# Antibody substitutions against an archaeal RelE/ParE family toxin

The target is an archaeal RelE/ParE family toxin from a type II toxin-antitoxin system.

Target sequence: MYQVELTKLAKQFLKKLSQQNAELILKKVHTLRDNPFPKLKKLKGSKLWRLRIANYRAVIDVIISGKKIRVLRIGHRKNIY

Starting antibody Fv: VH: QVQLVQSGAEVKKPGASVKVSCKGSGYFYTFDFIHWVRQAPGQRLEWIGEIVPVFDLTYYNQKFKGRVTLTVDISASTAYMELSSLRSEDTAVYYCARTNEELIEYRAMDVWGQGTLVTVSS VL: DVVMTQSPLSLPVTPGEPASISCRSSQSVVNSNGINFLNWYLQKPGQSPQLLIYGASNRLSGVPDRFSGSGSGTDFTLKISRVEAEDVGVYYCMQGIQKPHTFGQGTKVEIK

Backbone model:
């Protein structure tokens, strides 16, 4: 299984959301632990990945050698990139 | 069967800090919430905050902001609550409690620790 | 903060008779999916709280079927169809819809 870590920036964004929307994001991110790649889309010209969660997007770094997924940023789809 | 076992009673002077431990008999690798709740003598239950252990993500009751810190040691299956700048009105039984992954939608606390009495007196 | 108000605060009962406890919230505790964030706990004398009912009406596994919960939105009820001696203690409602999560004052159920 992959270990999933949230950066400080990702945590700060979650703390601004309603309880329901934060849970929606956390549940989706938690699913990445078993099999991340089918749920992720690679960002053009980058080593980073995107996870789509309703109107939200997460920018993700996958470290295969350490089996680690770092959620770098979370934001509304209009503002994340 | 999951159990939460808390550290023993503490007697503190005003201005000191206290750190209460909460050890799970299982482990905290699932998407669970650990809450801290206190009960002053003869008073209602009062929610202090929660931590989501797998994400090290904390939420605090603003009443305690700046004085409370919630942490977790995943490998030891142990959650901690530290309360600083203690006052006499902080005298209470402090509980840890779990919301398992299946109950997150309700924030229902299905397993409770035995409680830790913290007495603050001069 | 969402204020949770219980009534009565003290409820002396005769064993074998029904008991009913009201809980009202200052704001709705139902989400957009119709889920009520209303939970009921019993704190028996000298013990930690224990969960009885979650989501207004769902009994936790192992809770006797004499306990039932009902209500939606802001108005909730816990009923005990036939009170037994082991049911004495303080009953609390709790809302989980927003932080801080808040509890009612408690209803002390005791045998008269």
């Amino acid at each position: 299984m992959y270990q999933v870590e949230l950066t400080k920036l990702a945590k700060q964004f979650l703390k601004k959301l309603s309880q329901q929307n934060a849970e929606l994001i956390l549940k989706k991110v938690h699913t990445l632990r078993d099999n991340p790649f089918p749920k992720l889309k690679k960002l053009k010209g980058s080593k980073l990945w995107r996870l789509r969660i309703a109107n939200y997007r997460a920018v993700i770094d996958v470290i295969i050698s350490g089996k680690k997924i770092r959620v770098l940023r979370i934001g509304h789809r209009k503002n994340i990139y | 069967q999951v159990q939460l076992v808390q550290s023993g009673a503490e007697v503190k002077k005003p201005g000191a800090s206290v750190k209460v431990s909460c050890k799970g008999s299982g482990y905290f690798y699932t998407f669970d919430f650990i809450h801290w709740v206190r009960q002053a003598p003869g008073q209602r239950l009062e929610w202090i905050g929660e931590i989501v252990p797998v994400f090290d993500l904390t939420y605090y009751n603003q009443k305690f902001k700046g004085r409370v810190t919630l942490t977790v040691d995943i490998s030891a299956s142990t959650a901690y609550m530290e309360l600083s700048s203690l006052r006499s009105e902080d005298t209470a039984v402090y509980y840890c409690a779990r919301t398992n992954e299946e109950l997150i939608e309700y924030r229902a606390m299905d397993v409770w620790g035995q409680g830790t009495l913290v007495t603050v007196s001069s | 903060d969402v204020v949770m108000t219980q009534s009565p605060l003290s409820l002396p009962v005769t064993p074998g008779e029904p008991a009913s406890i009201s809980c009202r919230s200052s704001q709705s505790v139902v989400n957009s999916n119709g889920i009520n964030f209303l939970n009921w706990y019993l704190q028996k004398p000298g013990q930690s709280p224990q969960l009885l009912i979650y989501g207004a009406s769902n009994r936790l596994s192992g809770v006797p079927d004499r306990f039932s919960g009902s209500g939606s939105g802001t108005d909730f009820t816990l009923k005990i169809s036939r009170v037994e001696a082991e049911d004495v203690g303080v009953y609390y409602c709790m809302q989980g819809i927003q932080k801080p999560h808040t509890f009612g004052q408690g209803t002390k159920v005791e045998i008269k």

The site is mostly helical, with hydrophobic L14, A22, L26 and V29 among polar or charged K11, K15, Q19, Q20, E23, K27, H30 and R33. Strand residues V4 and L6 complete it.

Antibody residues are marked VH or VL and numbered sequentially along each chain; unmarked residues are the target's. Each mutant is built on and compared with the template, the best design so far. All structures and outcomes here are computed, not measured.

## VH F to T at position 55, L to I at 57; VL I to R at 97

Q: VH F55 nestles against V4, L6, L26, V29 and H30, VH L57 meets K11 and L26, and VL I97 grazes Q19. How do their replacements fare?

A: The mutant scores far below the template and cannot be placed reliably. Losing the ring from a hydrophobic patch is a plausible cause, though not isolated.

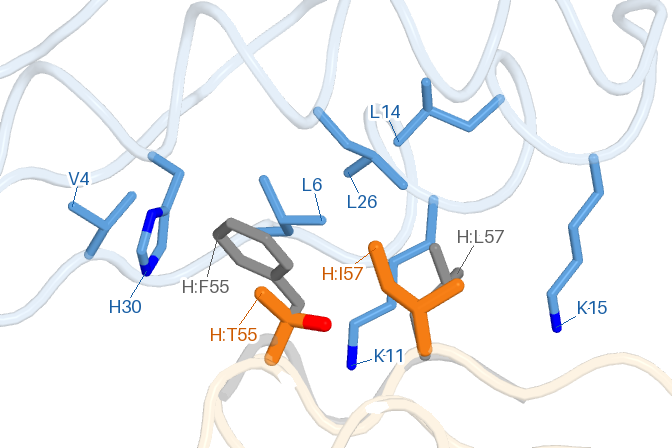
VH F to T at 55 and L to I at 57, overlaid on the template's pose near V4, L6, K11 and L26, with old side chains gray, new ones orange and target residues blue. Only one of the repeated predictions is pictured each time, with dashes for its possible hydrogen bonds; some don't hold up in repeat predictions, and the text doesn't count them.

## VH D to T at position 56, R to K at 107; VL G to S at 96

Q: VH D56 and VH R107 form salt bridges with K11 and E23 respectively, while VH R107 and the VL G96 backbone engage Q19. What follows?

A: Predicted binding weakens greatly. With no dependable pose, the contacts cannot assign blame.

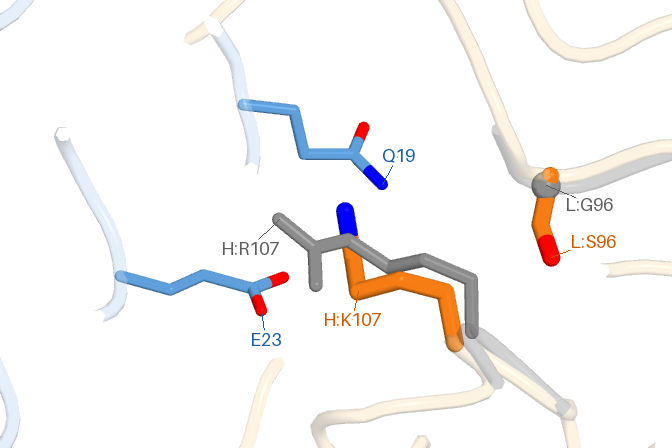
VH R to K at 107 and VL G to S at 96, overlaid on the template's pose beside Q19 and E23.

## VH E to K at position 105

Q: VH E105 only brushes E23. Does reversing its charge matter?

A: This is predicted to strengthen binding, and the mutant becomes the template. Contact stays marginal and VL S32 loses its hydrogen bond to Q20, so the gain may reflect relieved repulsion from acidic E23.

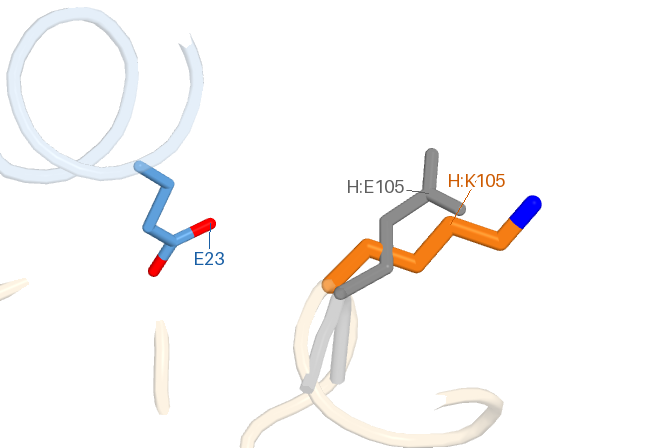
VH E to K at 105, beside E23.

## VH K to L at position 105; VL G to A at 96

Q: VH K105 skims E23, and the VL G96 backbone hydrogen-bonds to Q19. How do nonpolar replacements do?

A: They give a far poorer predicted binder with uncertain placement. Lost charge or crowding at the former glycine could be responsible.

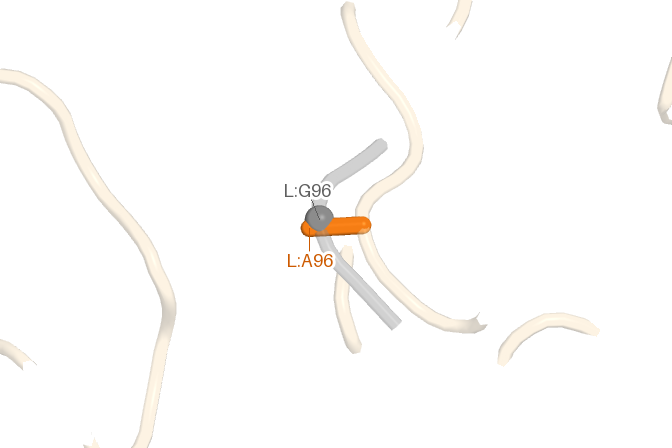
VL G to A at 96, with no target residue near enough to draw.

## VH T to D at position 58; VL I to L at 97

Q: In this template, backbone hydrogen bonds link VH T58 to K15 and VL I97 to Q19. What changes?

A: The mutant scores above the template and replaces it. VH D58 keeps its bond and adds a salt bridge to K15, while VL L97 only grazes Q19. The new charge pair is the likelier contributor.

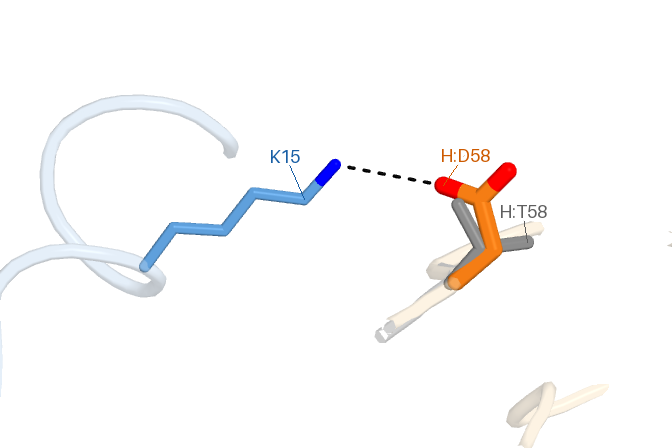
VH T to D at 58, beside K15.

## VH D to N at position 32; VL H to D at 101

Q: VH D32 makes no lasting target contact, and VL H101 brushes Q19. Do these positions matter?

A: The pair is predicted to impair binding severely. Neither new residue holds a contact, and both the VH D56 bridge to K11 and the VL G96 bond to Q19 disappear, suggesting shifted loops.

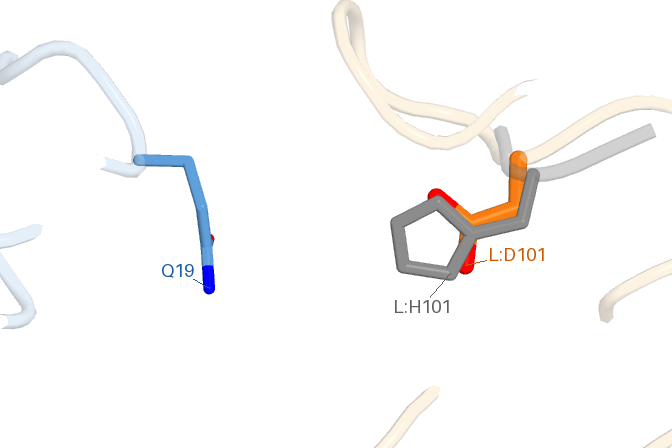
VL H to D at 101, near Q19.

## VH I to V at position 104

Q: VH I104 rests against E23. What does trimming it do?

A: The score is essentially unchanged, and the template stays. Valine still meets E23, so the extra carbon seems dispensable.

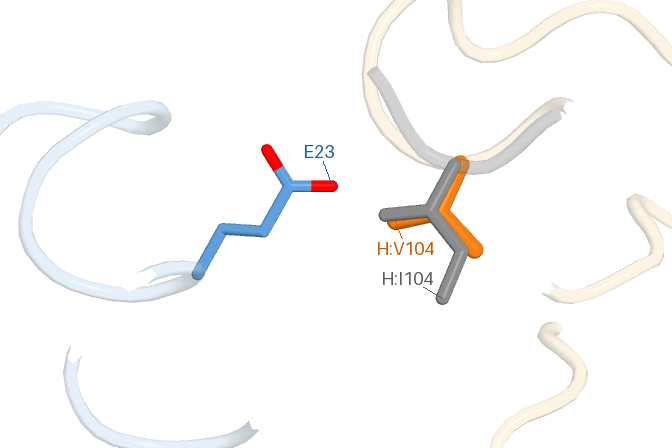
VH I to V at 104, beside E23.

## VH D to R at position 58; VL N to D at 31

Q: VH D58 pairs with K15, and VL N31 skims Q20. How are the new charges received?

A: The mutant is far inferior by the score and lacks a trustworthy pose. Arginine probably turns attraction to K15 into repulsion, though the VL substitution may contribute.

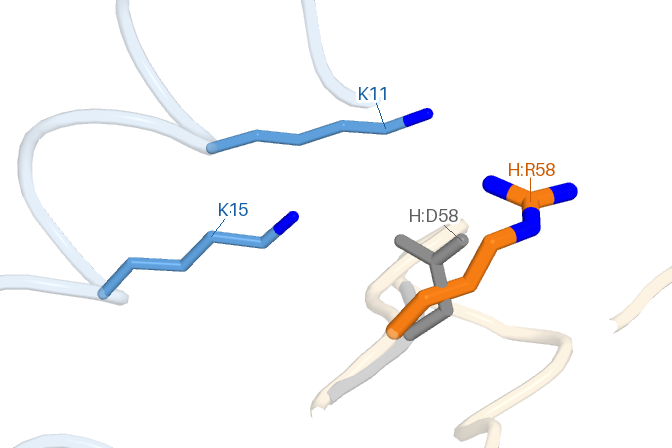
VH D to R at 58, overlaid on the template's pose near K11 and K15.

## VH F to W at position 31, I to V at 104; VL G to A at 96

Q: VH F31 lies against L26, K27 and H30, VH I104 meets E23, and VL G96 bonds to Q19. What results?

A: Predicted binding falls sharply, although these contacts persist and tryptophan also reaches E23. Valine alone is neutral, so strain from tryptophan or alanine seems likelier.

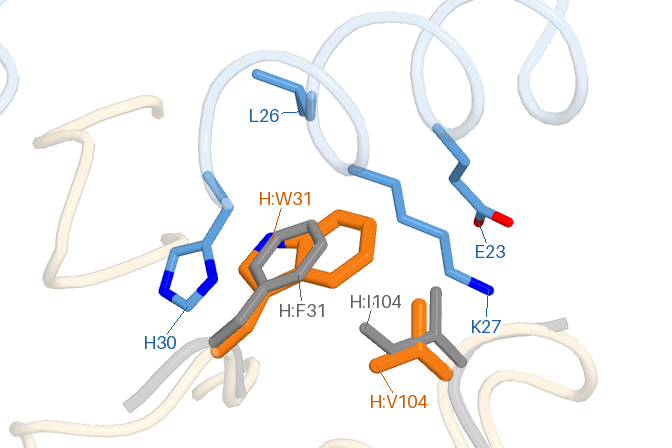
VH F to W at 31 and I to V at 104, with E23, L26, K27 and H30.

## VH F to L at position 31, D to Q at 32, D to H at 56

Q: VH F31 covers L26, K27 and H30, VH D32 has no stable target partner, and VH D56 bridges to K11. How does this mutant compare?

A: It is a better predicted binder and becomes the template. VH L31 releases L26, VH Q32 stays unengaged, and VH H56 keeps only the backbone bond to K11. However, VH Y29 gains a backbone bond to H30 and leans on R33, so its loop may settle more favorably.

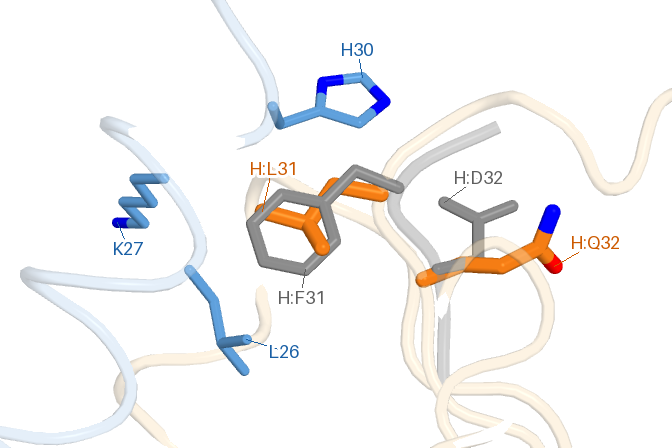
VH F to L at 31 and D to Q at 32, with L26, K27 and H30.

## VH Y to R at position 59; VL N to E at 31

Q: VH Y59 lies along K15, and VL N31 brushes Q20. What do charged replacements do?

A: They are predicted to weaken binding greatly. Packing increases at Q19 and Q20, but VH R59 only grazes L14, K15 and A22. Trading a ring for positive charge beside K15 is plausibly costly.

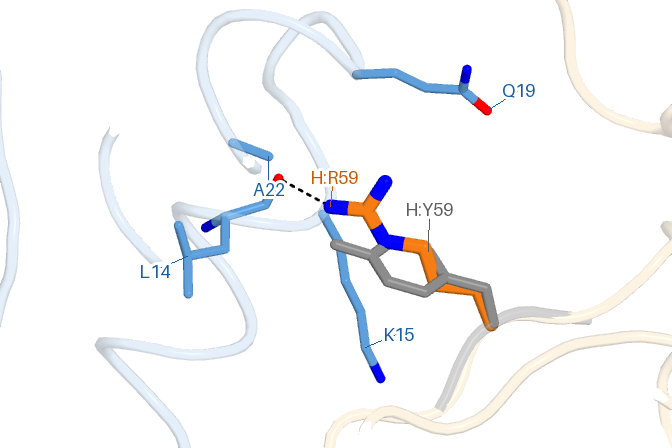
VH Y to R at 59, with L14, K15, Q19 and A22.

## VH Y to E at position 29; VL N to D at 31

Q: VH Y29 bonds to H30 and leans on R33, while VL N31 skims Q20. How do acids fare here?

A: The mutant scores about level with the template, which stays. VH E29 bonds to H30 and R33 through backbone contacts, which may make the ring unnecessary.

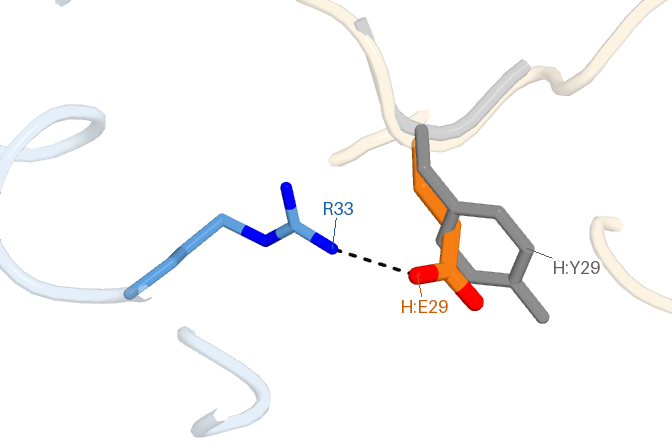
VH Y to E at 29, beside R33.

## VH L to I at position 31, R to K at 107; VL G to S at 96

Q: VH L31 meets K27 and H30, while VH R107 and VL G96 engage Q19. What is the effect?

A: The mutant scores far below the template. The contacts do not explain it: all persist, isoleucine adds L26, and lysine hydrogen-bonds to Q19.

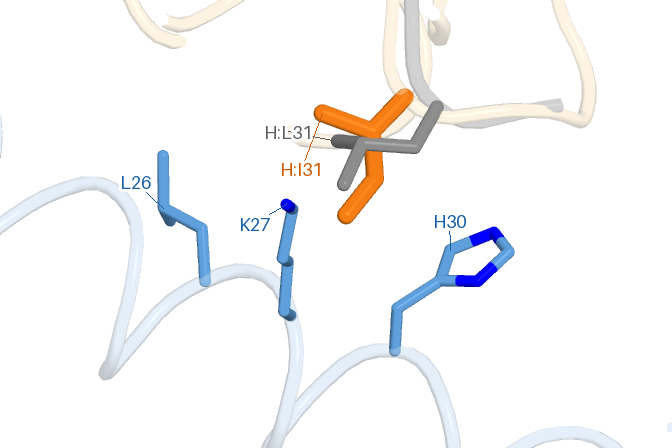
VH L to I at 31, with L26, K27 and H30.

## VH L to F at position 31

Q: VH L31 rests on K27 and H30. What does restoring phenylalanine do?

A: Predicted binding is about the same, and leucine stays. The ring regains L26 without benefit, suggesting that the earlier gain owes more to VH Q32 or VH H56.

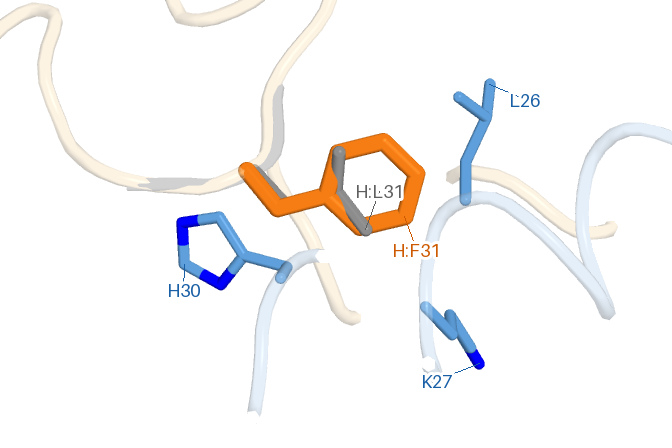
VH L to F at 31, with L26, K27 and H30.

## VH R to Q at position 107; VL N to V at 33

Q: VH R107 lies against Q19, and VL N33 grazes Q20. How do the substitutes compare?

A: They are inferior by the score, despite similar contacts. Losing positive charge near E23 may matter, but neither substitution is isolated.

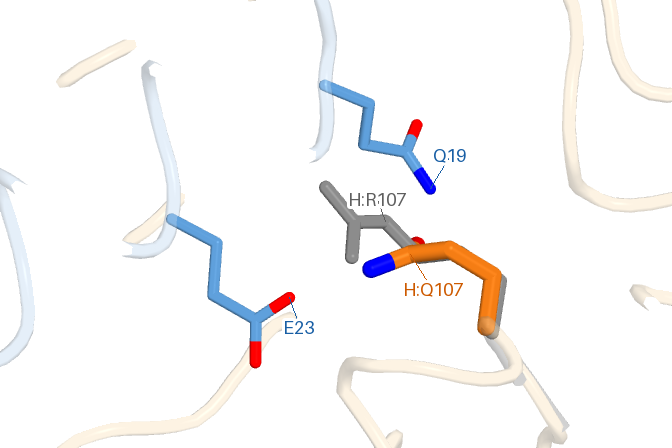
VH R to Q at 107, with Q19 and E23.

## VH F to M at position 55, R to W at 107

Q: VH F55 occupies the patch around V4, L6 and L26, and VH R107 meets Q19. What happens?

A: This is a much poorer predicted binder. Both replacements keep their partners, while the VH Y29 backbone bond moves from H30 to R33. Flexible methionine or bulky tryptophan may fit less well.

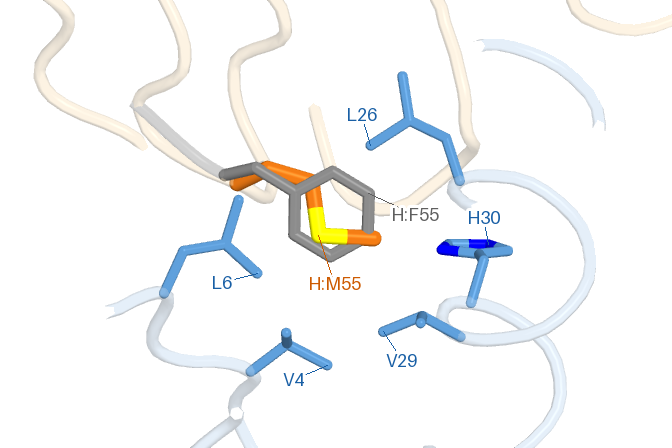
VH F to M at 55, with V4, L6, L26, V29 and H30.

## What this target wants

The best design carries VH L31, Q32, H56, D58 and K105 with VL L97, and scores far above the start.

Final sequence: VH: QVQLVQSGAEVKKPGASVKVSCKGSGYFYTLQFIHWVRQAPGQRLEWIGEIVPVFHLDYYNQKFKGRVTLTVDISASTAYMELSSLRSEDTAVYYCARTNEELIKYRAMDVWGQGTLVTVSS VL: DVVMTQSPLSLPVTPGEPASISCRSSQSVVNSNGINFLNWYLQKPGQSPQLLIYGASNRLSGVPDRFSGSGSGTDFTLKISRVEAEDVGVYYCMQGLQKPHTFGQGTKVEIK

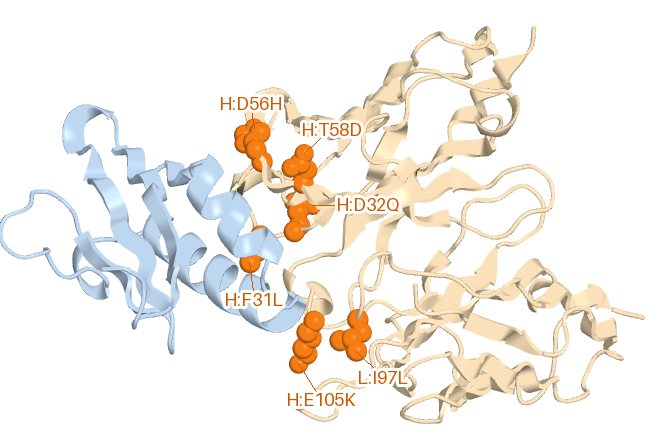
The final complex, with the target pale blue, the antibody pale orange and changed side chains as orange spheres.

The predictions favor a hydrophobic center, with aromatic VH F55 on the patch around V4, L6 and L26, flanked by VH V54 and VH L57. They also favor complementary charges: acidic VH D58 at K15, supported by the VH Y59 ring, and basic VH K105 near E23. VH R107, VL K99 and the VL G96 backbone hold Q19, while VH H56 makes a backbone bond to K11.

VH position 31 accepts leucine or phenylalanine, and VH position 104 isoleucine or valine. The predictions discourage arginine beside K15 and any tested replacement of VH F55, VH R107, VL G96 or VL H101, although these warnings all rest on combined substitutions.